Researcher: How does a binder grip a surface where polar and charged side chains surround a few hydrophobic ones, and every hydrogen bond competes with water? That is the problem at this site on a CinA C-terminal domain-containing protein from Mycoplasmatota.

The target: MISKKVFDKCLDKGLTIAFSESMTGGNLSYQMIYNEGASKVLIGSVVAYHTDLKEKPLGVHKQIIDDFSVVSQQVADQMARGIFDLTHASICVSITGNAGPTLDTNTTKKEAFIAILFQEKLYQYHVNFDANDRMKNIEDATTFVYQKIEELL

The starting 94-residue minibinder: DDDDDDDDLIKAYAYNYKELGYLYLQMDPDDDYDAEEFAEEFLRVLEEAGAEDLKVVLVDLYSSNPDQDEDFLRDALEEHGLGHINVYLNRRKR

Folding the sequences together gives this model.
Amino acid sequence: MISKKVFDKCLDKGLTIAFSESMTGGNLSYQMIYNEGASKVLIGSVVAYHTDLKEKPLGVHKQIIDDFSVVSQQVADQMARGIFDLTHASICVSITGNAGPTLDTNTTKKEAFIAILFQEKLYQYHVNFDANDRMKNIEDATTFVYQKIEELL
Amino acid sequence: DDDDDDDDLIKAYAYNYKELGYLYLQMDPDDDYDAEEFAEEFLRVLEEAGAEDLKVVLVDLYSSNPDQDEDFLRDALEEHGLGHINVYLNRRKR
């Protein structure tokens, strides 16, 4: 369980987590629920797969999406703020990435931008994916996010 | 608890790579703030970040008077010759 260390540390410290997910499709929160008692740590997730869900529930400014693309640090930062405004979780995590066709590595960049809002500090990460496998890229992104959360605890 | 952040009307996050010139601000003034002083604080934050290198400033604004705040912020940018910075002002609810 890739979430176990994060879950145990959050439970011990009385911290909560919320996610705003795009390319991971809910996998960040799904991994957390494997832990018995997850409701003490996980507030929930917004799966903002379509742009409209980034705008309305998460409050991402439409012009930012138009100017920088949905796959950008600017959008990830606003998604993390958005999930914080909805939940007030101790740790608010966002990911937006190129979840389009991942069958060809030489046509578009397979990448993700991540923001973690914790203790009024914002941590930003940029990940590139090498695999021609959509499911592996999603799993690698999920693993990376949990590793970065653990490093902050 | 409240010692560090009670008077911080503006929190700056994540200075960008040199290539992007990106700064993200959370702006959350108290109900009784002075809009002119708030705009001056905004300029000070931009100057500390290196205003000549900034290209994009993303602002999440939590304000009871967002129209007034935006007017003061944009006037301050023009007065300081910082109109080249793309300022995206996103109005959020507390």

Modeller: All structures and effects on binding here are computed, not measured. The binder lays its strands across target helices bearing I64, F68, D77 and R81, and reaches toward target L122. Each variant is compared with the working design, the best so far.

Researcher: Binder D5 sits in the acidic N-terminal loop, near the like charge of target E120. What would you expect D5Y to do to binding?

Modeller: Probably strengthen it, so this becomes the working design. Y5 makes no steady contact, but the pose shifts. Binder Y17 now hydrogen-bonds to target R81 and packs against Q124, while binder K11 loses its salt bridge to target E120. Relief of charge repulsion may be the reason.

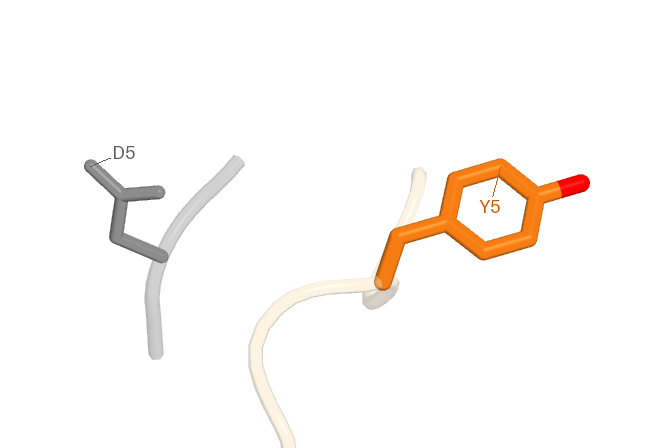
D5Y, with no target residue close enough to draw; close-ups show old side chains in gray, new ones in orange and target residues in blue. Only one of the repeated predictions is pictured each time, with dashes for its possible hydrogen bonds; the discussion ignores those that don't recur across predictions.

Researcher: Besides that loop residue, Y17, the binder has V56 in strand 3 against target F68, and Y88 in strand 4 across target H61, Q63, I64 and D67, hydrogen-bonding to the last. Do Y17W, V56E and Y88L together disrupt association?

Modeller: Yes, severely, in the prediction. No reliable pose emerges. A carboxylate beside a phenyl ring is plausibly costly, and leucine cannot make tyrosine's hydrogen bond, but no single replacement can be blamed.

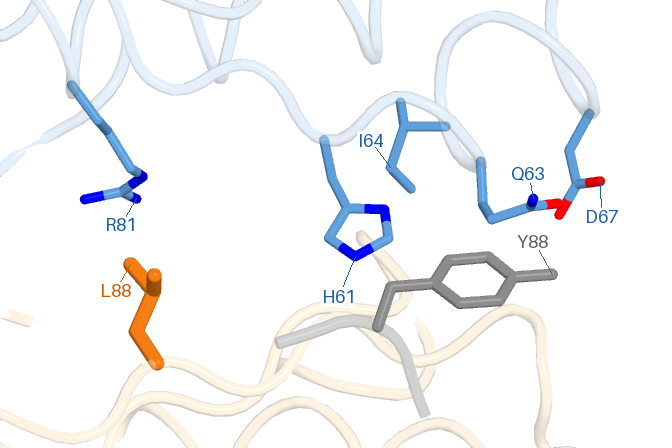
Y88L, with target H61, Q63, I64, D67 and R81.

Researcher: Binder D2, in the N-terminal loop, has no steady target contact. Does the D2E variant outperform the working design?

Modeller: No, it is predicted to underperform. E2 stays out of contact too, yet the pose moves. Binder Y17 leaves target R81 and Q124, and binder Y24 picks up a hydrogen bond to R81. The contacts don't explain how one extra methylene does this.

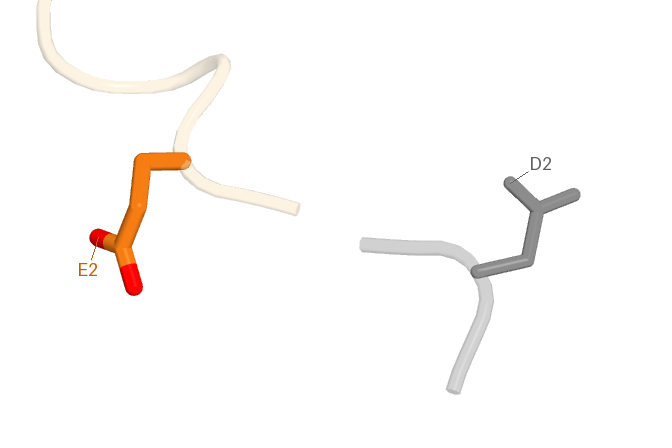
D2E, with no target residue near enough to show.

Researcher: Which direction does affinity move with Y17N, replacing the binder ring that contacts target R81 and Q124?

Modeller: Sharply downward, as modelled. N17 hydrogen-bonds to target Q124 but no longer to R81, and the binder's L20 loses target Q73 and Q74. With this loop otherwise unchanged, the small amide may not make up for the ring.

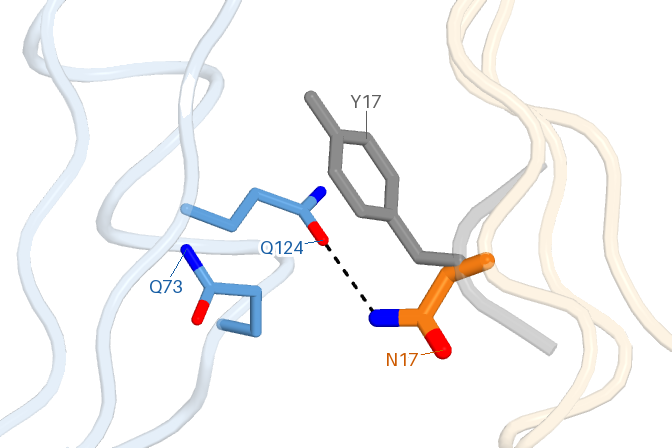
Y17N, with target Q73 and Q124.

Researcher: Binder D4 is another N-terminal loop residue without a steady partner. What should D4R do to binding?

Modeller: Probably weaken it greatly in this working design. The complex has no dependable pose, so there are no contacts to explain why.

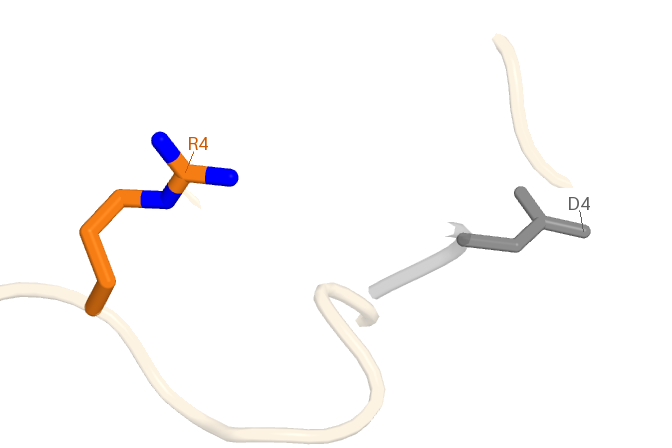
D4R, with no target residue within drawing range.

Researcher: Binder Y24, in strand 2, rests against target R81. Does Y24N disrupt association?

Modeller: Yes, a large loss is predicted. N24 hydrogen-bonds to target R81 and touches L122, and binder D60 gains a salt bridge to R81, but binder Y17 loses both its partners. The broad ring probably fills this space better than a short amide.

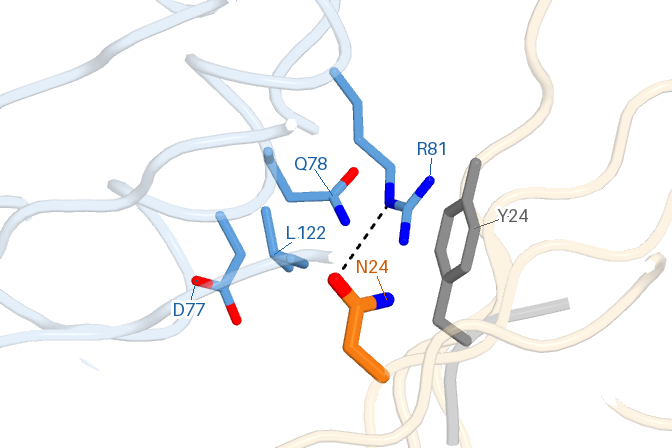
Y24N, with target D77, Q78, R81 and L122.

Researcher: Binder A49, in helix 1, makes no lasting contact with the target. Would A49M bind better than the working design?

Modeller: No, it is expected to bind far less well. M49 has no steady partner either. Binder Y13 takes over target R81 from Y17, and binder Y88 stops packing against target D67. The bulkier side chain might disturb the binder's own packing, though the contacts don't establish that.

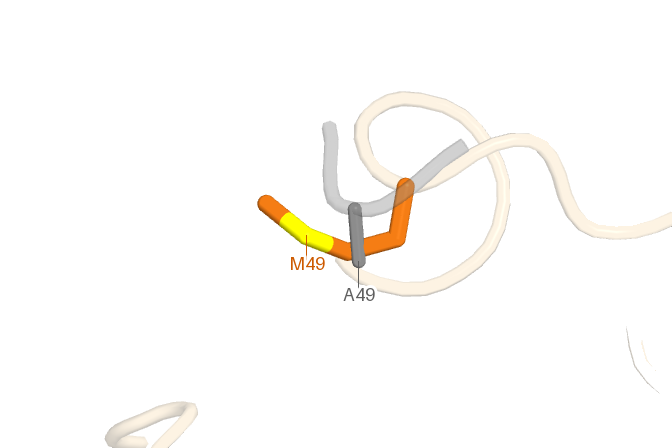
A49M, with no target residue close enough to appear.

Researcher: Binder D69, in helix 2, also lacks a steady target contact. Which way does affinity go with D69T?

Modeller: Steeply downward, in the prediction. T69 gains no partner, while binder Y17 and Y24 both lose target R81. Threonine is generally a poor helix former, but the cause here is unclear.

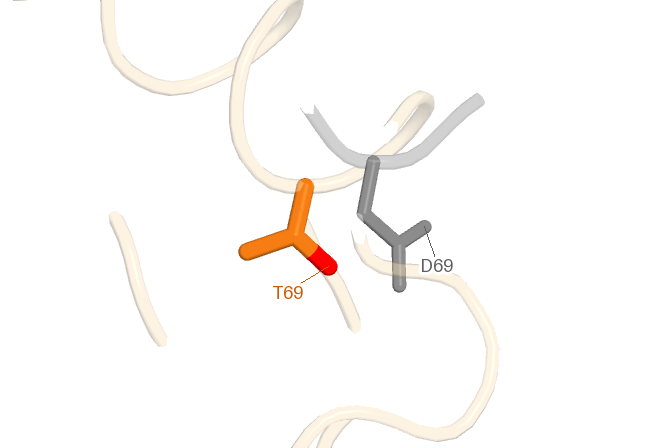
D69T, with no target residue near enough to draw.

Researcher: In the binder's loops, Y15 grazes target R81 and E120, while L20 packs against target Q73 and hydrogen-bonds through its backbone to Q74. Binder Y88 still covers the target patch around I64 and D67. What do you expect from Y15I, L20Q and Y88E together?

Modeller: Probably much weaker binding. The pose shifts, bringing I15 against target L122 and Q20 against target F68, while E88 only brushes target H61 and Q63. Trading a ring for a negative charge near target D67 looks unfavorable, although this variant doesn't isolate it.

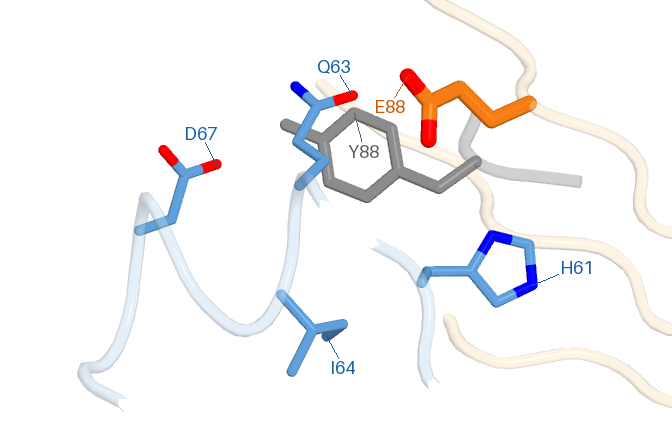
Y88E, with target H61, Q63, I64 and D67.

Researcher: Binder Y17 contacts target R81 and Q124, binder L20 contacts target Q73 and Q74, and binder Q26, in strand 2, just reaches target R81. Does combining Y17N, L20Q and Q26T disrupt association?

Modeller: No, association is predicted to improve, and all three enter the working design. N17 hydrogen-bonds to target Q124, while Q20 and T26 only skim target Q73 and R81, respectively. Binder Y13 now packs against target E120, and binder Y15 hydrogen-bonds to that residue's backbone and packs against K121. Y17N alone was unfavorable, so its effect apparently depends on the accompanying replacements. The credit goes to the set.

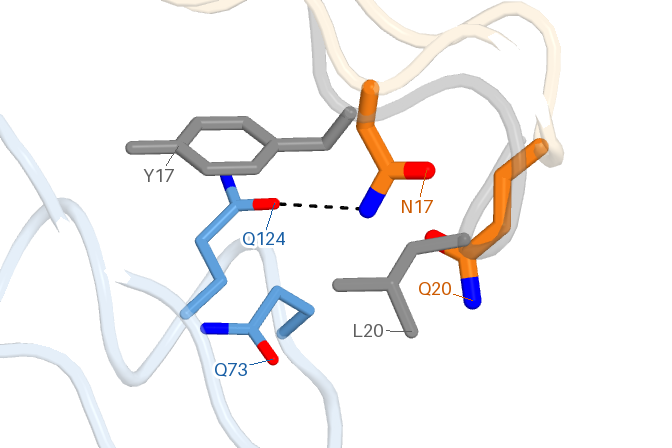
L20Q and Y17N, with target Q73 and Q124.

Researcher: Now binder Y13, in strand 1, lies against target E120, and binder N17 bonds to target Q124. Binder Y22, in strand 2, packs against target Q74 and D77, hydrogen-bonding to D77. Does a variant with Y13L, N17H and Y22W outperform the working design?

Modeller: No, it falls far short in the prediction. L13 makes only glancing contacts, H17 has no steady partner, and W22 lies against target Q73 and Q74 without the bond to D77. Binder Y15 also loses its hold. The missing hydrogen bonds may matter, but the three effects can't be separated.

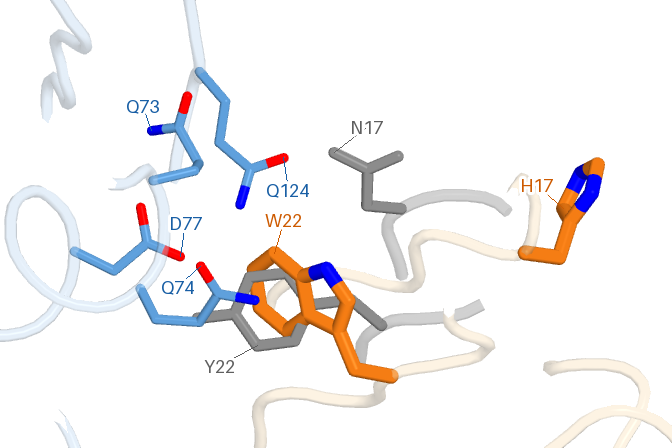
Y22W and N17H, with target Q73, Q74, D77 and Q124.

Researcher: Along with Y22's bond to target D77, the binder has D60 in strand 3, hydrogen-bonding to target Q78 and packing against R81. Its loop residue Y62 packs against and hydrogen-bonds to target D85. Where does affinity move with Y22H, D60Y and Y62D?

Modeller: Far downward, as computed, and no convincing pose remains. Three hydrogen-bonding residues change at once, and D62 could face a like charge in target D85. Any of them might contribute.

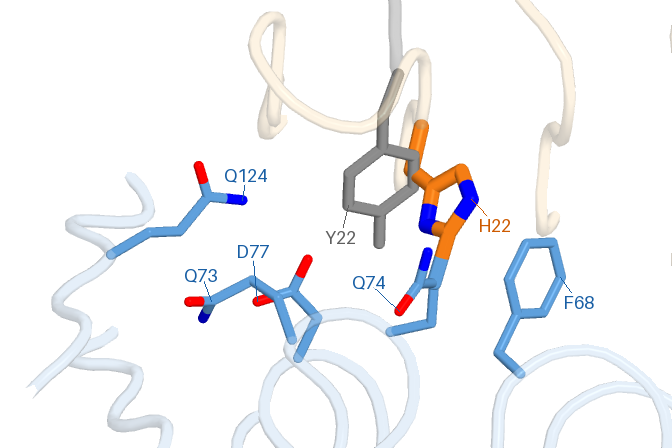
Y22H, with target F68, Q73, Q74, D77 and Q124.

Researcher: Binder T26 is only in slight contact with target R81. What would T26E do to binding?

Modeller: Probably weaken it considerably. E26 does pack against target R81 and form a salt bridge with it, but binder N17 loses its bond to target Q124. Perhaps the ion pair fails to repay the cost of shedding water, especially with binder D60 already beside that arginine.

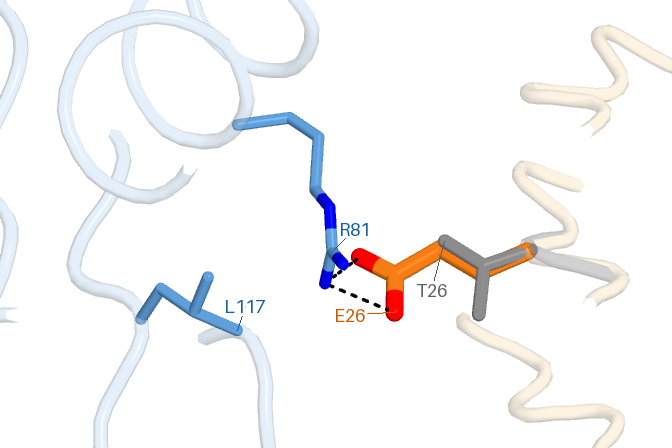
T26E, with target R81 and L117.

Researcher: Binder D4 still has no steady target contact. Does D4R disrupt association in the present working design?

Modeller: No, here it is predicted to promote association, and it is carried forward. R4 makes no steady contact itself. Binder A14 now packs against target L122, and binder N16 and T26 hydrogen-bond to target Q124 and R81, respectively. Binder Y13 and Y15 give up their contacts around target E120. The same replacement fared very poorly before positions 17, 20 and 26 changed, so the benefit seems to depend on context rather than on charge alone.

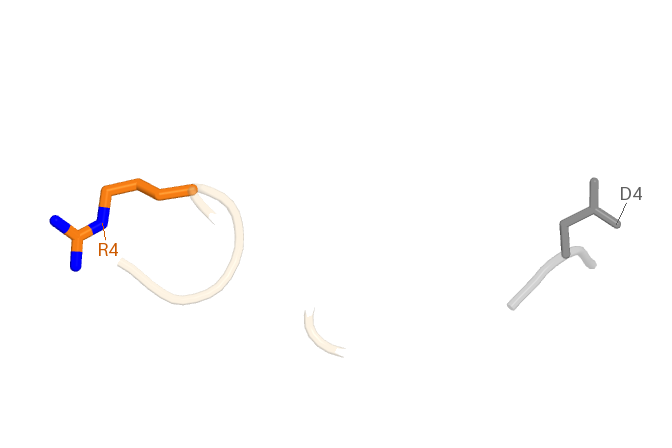
D4R, with no target residue close enough to show.

Researcher: Binder D6, in the N-terminal loop, has no steady partner. Binder Y24 now packs against target D77 and L122, and binder L89, in strand 4, brushes target H61. Do D6E, Y24N and L89V together outperform the working design?

Modeller: No, predicted binding is much poorer. E6 and V89 change little locally, while N24 keeps target L122 but loses D77. Hydrogen bonds from binder N16 to target Q124 and from binder R92 to the backbone of target G59 disappear. Y24N is the likeliest cause, given its earlier result alone, though it isn't isolated here.

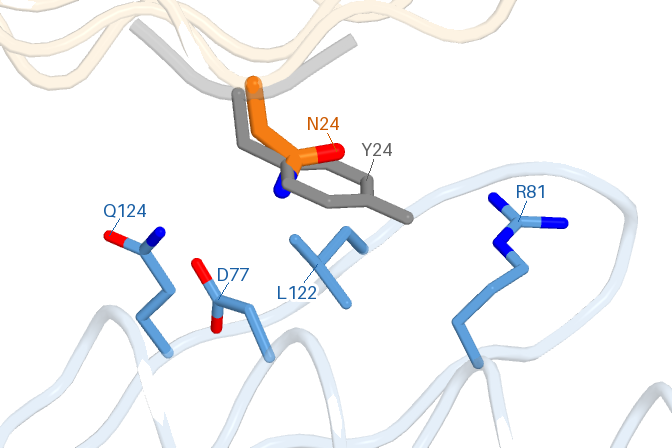
Y24N, with target D77, R81, L122 and Q124.

Researcher: Which design is best overall?

Modeller: The one carrying D4R, D5Y, Y17N, L20Q and Q26T. It is predicted to bind far better than the start, with a confidently modelled interface.

Its sequence: DDDRYDDDLIKAYAYNNKEQGYLYLTMDPDDDYDAEEFAEEFLRVLEEAGAEDLKVVLVDLYSSNPDQDEDFLRDALEEHGLGHINVYLNRRKR

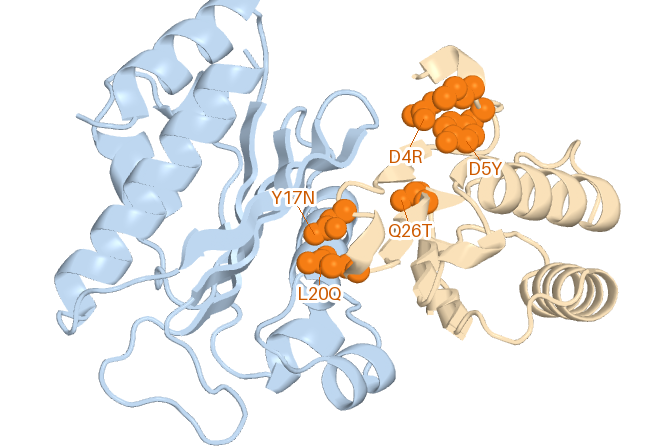
The whole final complex, with the target in pale blue, the binder in pale orange and side chains that differ from the start as orange spheres.

Researcher: What does this target want from a binder?

Modeller: The predictions favor tyrosines that both pack and hydrogen-bond to its acids: binder Y22 with target D77, Y62 with D85, and Y88 with D67. Those were only replaced in groups, so the direct evidence for a ring is strongest at binder Y24, over target D77 and L122.

Nonpolar binder residues cover the hydrophobic spots, with V56 on target F68, L58 on I64, and A14 on L122. Small polar ones supply hydrogen bonds, from binder N16 to target Q124, T26 to R81, and D60 to Q78. Binder N90 and R92 engage the target backbone around G59, and R92 also forms a salt bridge with target D85.

The predictions argue against shrinking Y24 to asparagine, placing glutamate at binder position 26 and, less certainly, adding acids beside target F68, D67 or D85. They favor removing the binder's acid near target E120. Even replacements away from the interface can change the modelled binding greatly, so each needs judging in the sequence that will carry it.